A histidine on a loop, with helices close by, lay within the site that this antibody Fv was modelled to cover on a DUF6429 domain-containing protein from Pseudomonadota. All structures and binding changes described here were computed by a model, and none was measured.

Target sequence: MEYDDKLIENAVLALLATFSSDKGNAWKGFDFETMNRLHEHGFISNPVNKSKSIWLTTEGLERGKQIADQLFGVRTACNPDT

Starting design: VH: QVQLQESGPGLVKPSETLSLTCTVSGFSPTTHGVHWVRQAPGKGLEWLGVIMAPRKAYYNTPFTSRLTISVDTSKNQFSLKLSSVTAADTAVYYCARPREFALEHWGQGTLVTVSS VL: EIVLTQSPDFQSVTPKEKVTITCRASQSVLTILHWYQQKPDQSPKLLIKHASTLESGIPSRFSGSGSGTDFTLTINSLEAEDAATYYCQQAYTSIETFGQGTKLEIK

Binder residues are marked HC (heavy chain) or LC (light chain) and numbered sequentially along each chain; unmarked residues belong to the target. At the start, HC M52, HC E100 and HC F101 surrounded the histidine, H41. The light chain reached D4, K6 and L7 near the target's N terminus, as well as the helix bearing R63 and Q70.

The first variant combined LC T53K with LC Y92D, and predicted binding was greatly reduced. LC T53 had hydrogen-bonded to R63, and LC Y92 had rested against L7. The model could not place the variant reliably. A lysine beside an arginine and a carboxylate against a leucine were both plausible causes.

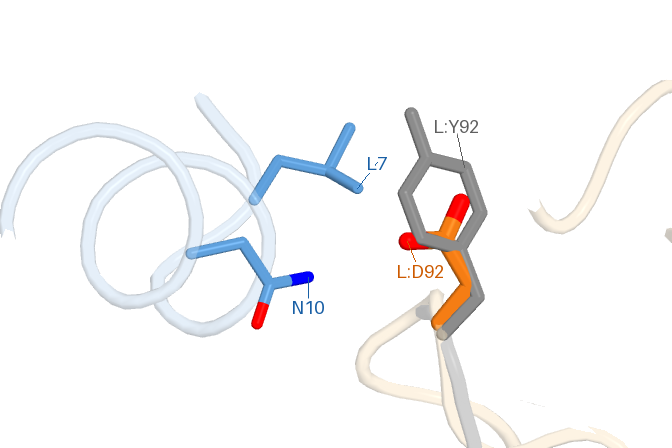
LC Y92D is laid onto the earlier design's pose near L7 and N10, with the old side chain gray, the new one orange and target residues blue. These views use one predicted model apiece and draw its polar contacts as dashes; the description keeps to bonds found in a majority of the models.

HC G33A, in CDR-H1, was predicted to be harmless but brought no gain, so the start remained the best design so far. Glycine and alanine alike only grazed E40. Some contacts elsewhere lapsed, including the salt bridge from HC R99 to E59, with no evident cost.

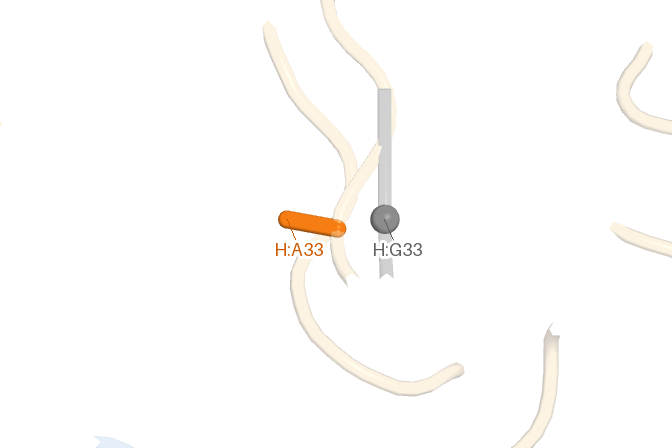
HC G33A is shown with no target residue near enough to draw.

LC A91I made the design far less likely to bind, by the model. The alanine's backbone had hydrogen-bonded to K6, and with isoleucine no dependable complex emerged. A side chain that branches so near the backbone may have disturbed this part of CDR-L3.

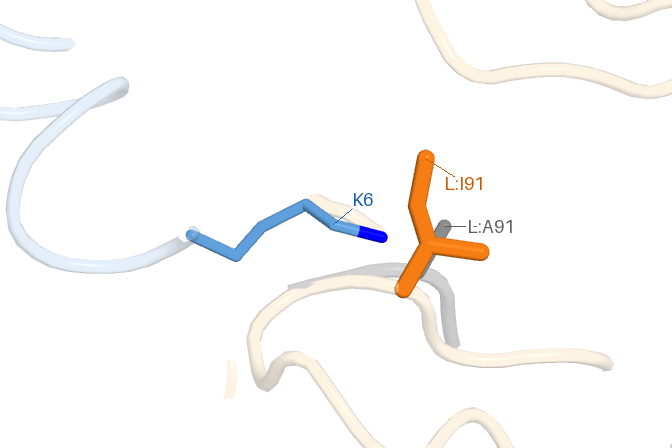
LC A91I is shown beside K6.

With HC E100I and LC S94L together, predicted binding fell steeply. HC E100 had made a backbone hydrogen bond with H41 and a salt bridge with R63, while LC S94 had hydrogen-bonded to D4 and the backbone of K6. The variant's placement was uncertain, perhaps because hydrocarbon side chains could not supply the polar bonds of glutamate and serine.

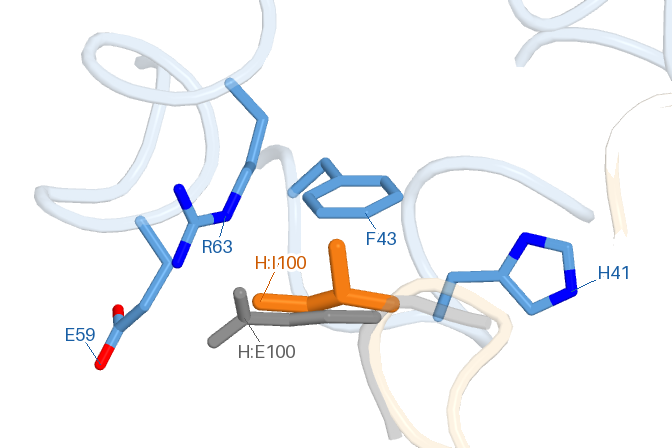
HC E100I is laid onto the earlier design's pose among H41, F43, E59 and R63.

HC M52Y, in CDR-H2, was predicted to be helpful and was carried forward. Methionine had lain against R37 and H41; tyrosine kept both and also reached E40. The neighbouring HC A53 gained a backbone hydrogen bond to E40, although HC K56 lost its salt bridge with D5. A broad ring with a polar tip probably suited this charged patch.

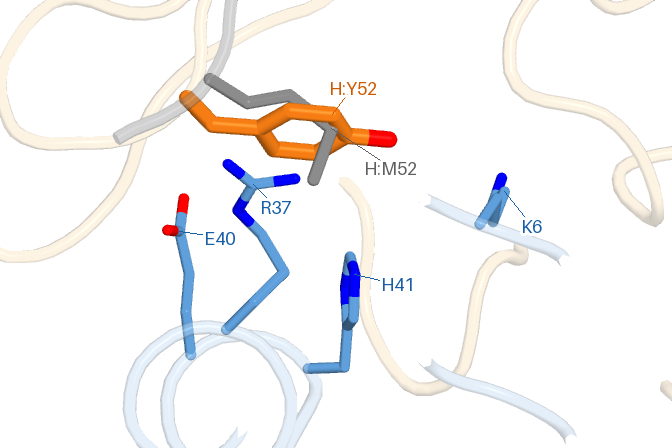
HC M52Y is shown with K6, R37, E40 and H41.

Adding HC Y58F and LC T53N to that design reduced predicted binding. Phenylalanine still leaned on D5 but lacked the hydroxyl that had bonded to it. Asparagine scarcely met R63, where threonine had both packed and hydrogen-bonded. Either loss could have mattered, and new salt bridges from HC K56 to D5 and E33 came with a close approach to the like-charged R37.

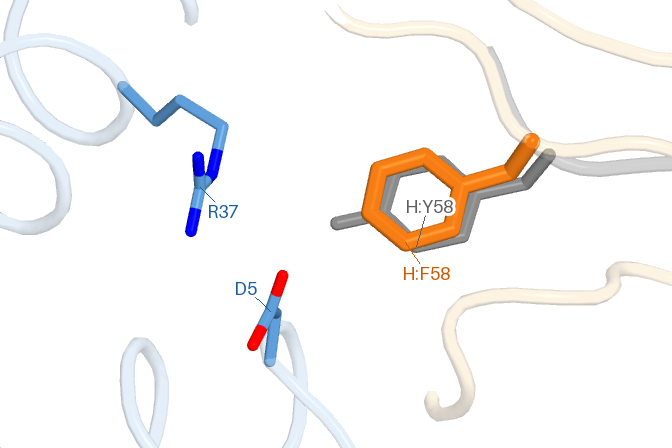
HC Y58F is shown near D5 and R37.

LC S94K was predicted to be harmful. Lysine kept the backbone bond to D4 and found a salt bridge with E2, but gave up the serine hydroxyl's bonds to D4 and the K6 backbone. Those short, directed bonds seemed worth more than a charge pair at the end of a flexible side chain.

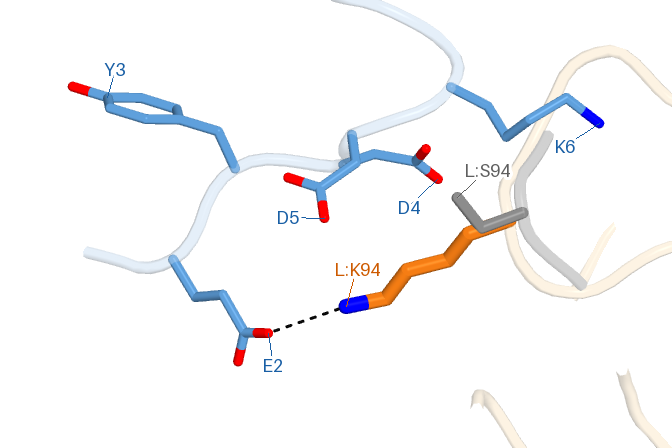
LC S94K is shown along the target stretch from E2 to K6.

HC Y52F left the design less likely to bind, by the model. The ring stayed on R37 but no longer packed against E40 or H41, and the backbones of HC G33 and HC A53 lost their hydrogen bonds to E40. The hydroxyl therefore appeared to help seat an aromatic ring at this position.

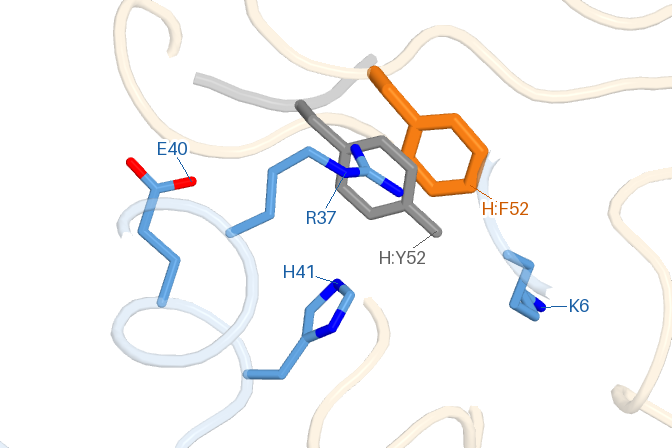
HC Y52F is shown with K6, R37, E40 and H41.

The replacement HC T31N reduced predicted binding. Neither residue did more than brush E40. HC A53 lost its bond to E40, yet HC P98 and HC F101 gained contacts with H41 and HC K56 paired with D5, so the contacts did not clearly explain the decline.

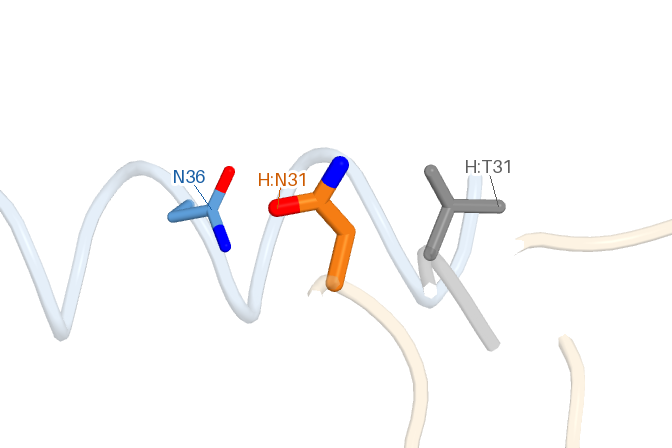
HC T31N is shown near N36.

With HC A53R, the design was less likely to bind, by the model. Arginine settled against N36, but this position's backbone bond to E40 was gone, as were the contact of HC Y52 with E40 and the salt bridge from HC R99 to E59. The long side chain may have shifted CDR-H2 away from E40, at a cost that new contacts with E33 and D5 did not offset.

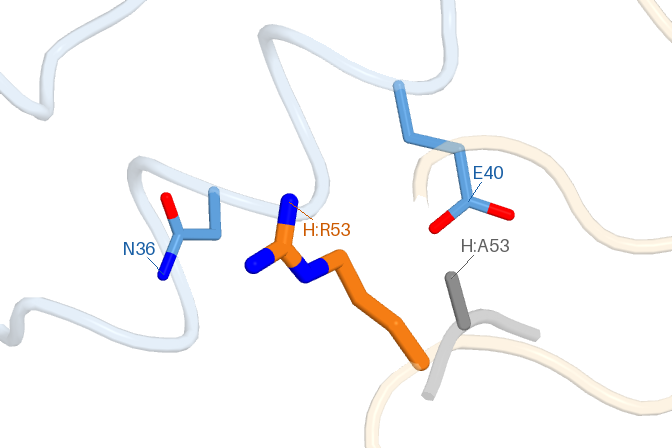
HC A53R is shown with N36 and E40.

LC L30S with LC T31V, both in CDR-L1, was predicted to be harmful. Leucine had covered Q70 and L71, whereas serine reached only Q70; valine sat more closely on Q66 than threonine had. Despite some new contacts elsewhere, the salt bridges from HC R99 to E59 and HC E100 to R63 disappeared. The cost may have come from those losses or from the smaller hydrophobic surface against L71.

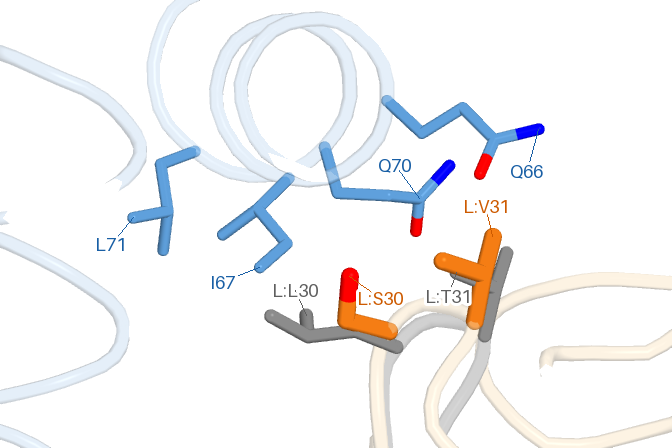
LC L30S and LC T31V are shown with Q66, I67, Q70 and L71.

LC T31S together with LC Y92V left predicted binding essentially unchanged, and neither was kept. Serine added hydrogen bonds to Q70, though LC L30 slipped off L71. Valine preserved the backbone bond that tyrosine had made to N10 but lost L7, which LC T93 took up instead. Gains and losses apparently balanced.

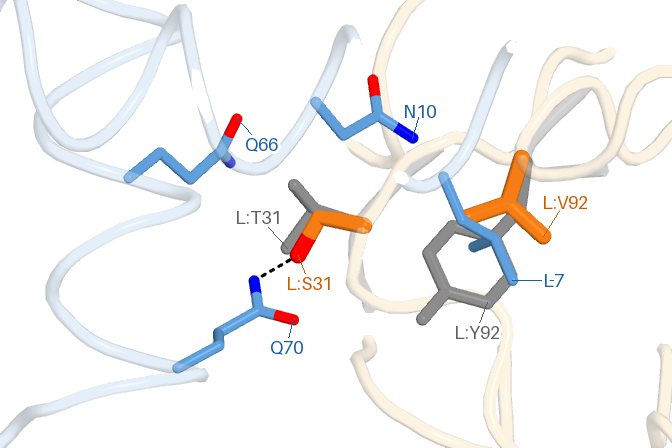
LC Y92V and LC T31S are shown with L7, N10, Q66 and Q70.

The pairing of LC L30F and LC A91Y was predicted to be harmless, leaving the HC M52Y variant as the best design so far. Phenylalanine covered Q70 and L71 as leucine had. Tyrosine exchanged the backbone bond to K6 for packing against K6 and H41 and a hydrogen bond to H41, while HC E100 lost its salt bridge with R63. Since a ring fitted here, size alone was unlikely to explain the result with LC A91I.

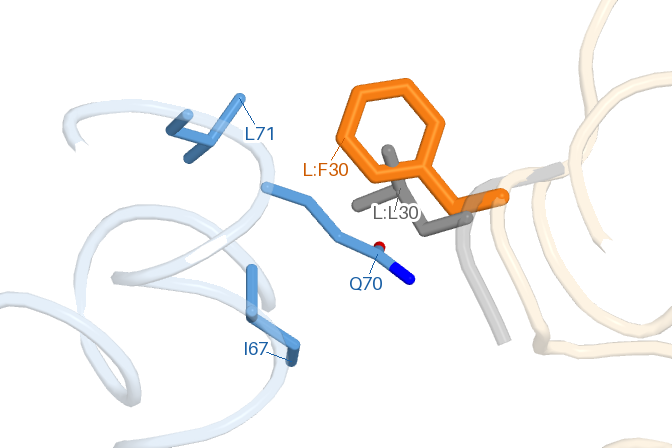
LC L30F is shown with I67, Q70 and L71.

HC E100K, in CDR-H3, sharply reduced predicted binding, and the model found no trustworthy arrangement of the complex. Glutamate had lain against F43 and paired with R63, despite the nearby negative charge of E59. The previous variant had lost that salt bridge with no net cost, so a positive charge beside R63 probably did more damage than the missing bridge alone.

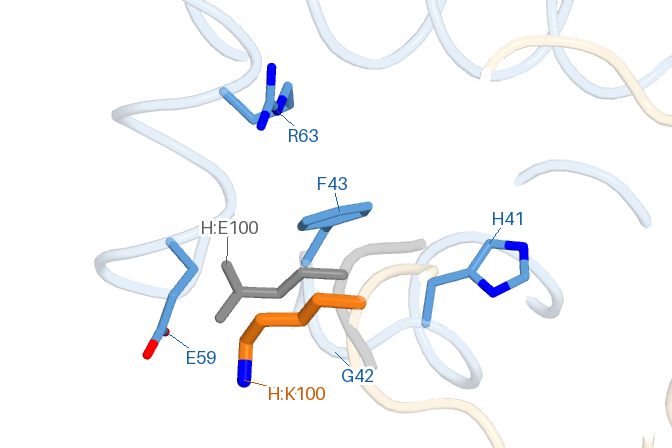
HC E100K is shown with H41, G42, F43, E59 and R63.

HC Y52A combined with HC F101W improved predicted binding, and both were carried forward. Alanine gave up the tyrosine's contacts with R37, E40 and H41. Tryptophan kept the phenylalanine's contacts with K6, H41 and F43, extended to E9, N10, L13 and I67, and hydrogen-bonded to E9 and, through its backbone, to H41. The larger ring plausibly filled the space between the helices better, perhaps with alanine making room, but neither replacement was tried alone.

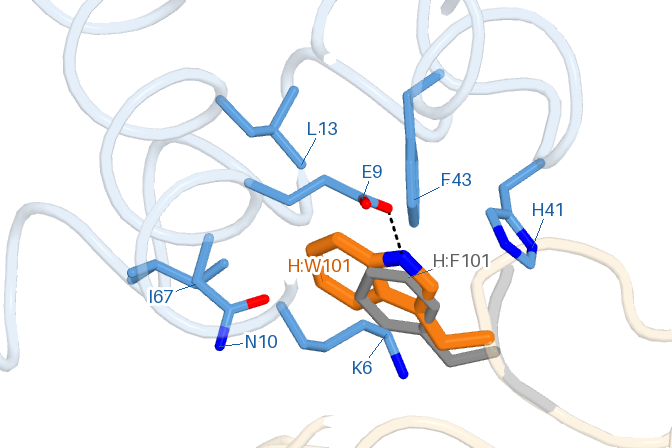
HC F101W is shown among K6, E9, N10, L13, H41, F43 and I67.

On that design, HC P54D with LC Y92M was predicted to be helpful, and both were kept. Proline had rested on E33; aspartate sat near that like charge but formed a salt bridge with R37, which HC Y58 now also engaged. Methionine retained L7 and the backbone bond to N10, though it no longer packed against N10, and LC I32 reached I67. The new bonds around R37 were a likely source of the gain, although the two replacements' shares could not be separated.

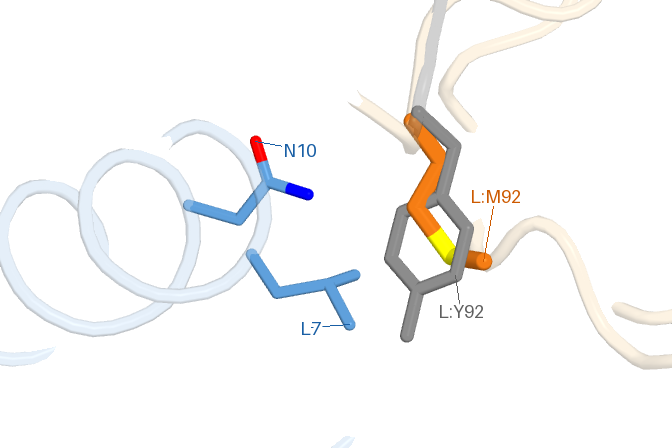
LC Y92M is shown with L7 and N10.

The best design overall differed from the start by HC M52A, HC P54D, HC F101W and LC Y92M. It was far more likely to bind than the start, by the model, and its interface was predicted with confidence.

Final design: VH: QVQLQESGPGLVKPSETLSLTCTVSGFSPTTHGVHWVRQAPGKGLEWLGVIAADRKAYYNTPFTSRLTISVDTSKNQFSLKLSSVTAADTAVYYCARPREWALEHWGQGTLVTVSS VL: EIVLTQSPDFQSVTPKEKVTITCRASQSVLTILHWYQQKPDQSPKLLIKHASTLESGIPSRFSGSGSGTDFTLTINSLEAEDAATYYCQQAMTSIETFGQGTKLEIK

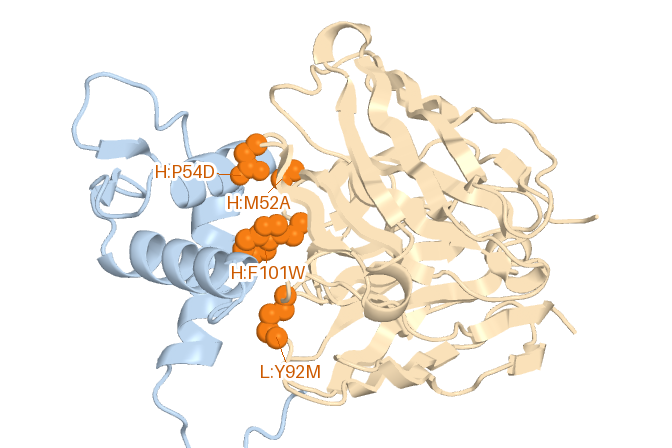
The whole final complex is shown with the target pale blue, the binder pale orange and the side chains that differ from the start as orange spheres.

The predictions favored a binder anchored by CDR-H3 at H41 and F43, with glutamate at HC 100 facing R63 and tryptophan at HC 101 reaching L13, L38 and I67. At HC 52, tyrosine did better than methionine or phenylalanine alongside HC F101, while alanine served alongside tryptophan. Around that core, the favored design offered aspartate at HC 54 to R37, a tyrosine hydroxyl at HC 58 to D5 and R37, serine at LC 94 to D4 and K6, and threonine at LC 53 to R63. Hydrophobic side chains at LC 30 and LC 92 covered L71 and L7. Several of these preferences rested only on paired replacements.

The predictions weighed most clearly against lysine at HC 100 and isoleucine at LC 91, and also against lysine at LC 94, arginine at HC 53 and asparagine at HC 31. Pairs that stripped out the polar bonds, or that set a positive charge by R63 and an acid by L7, were disfavored as well.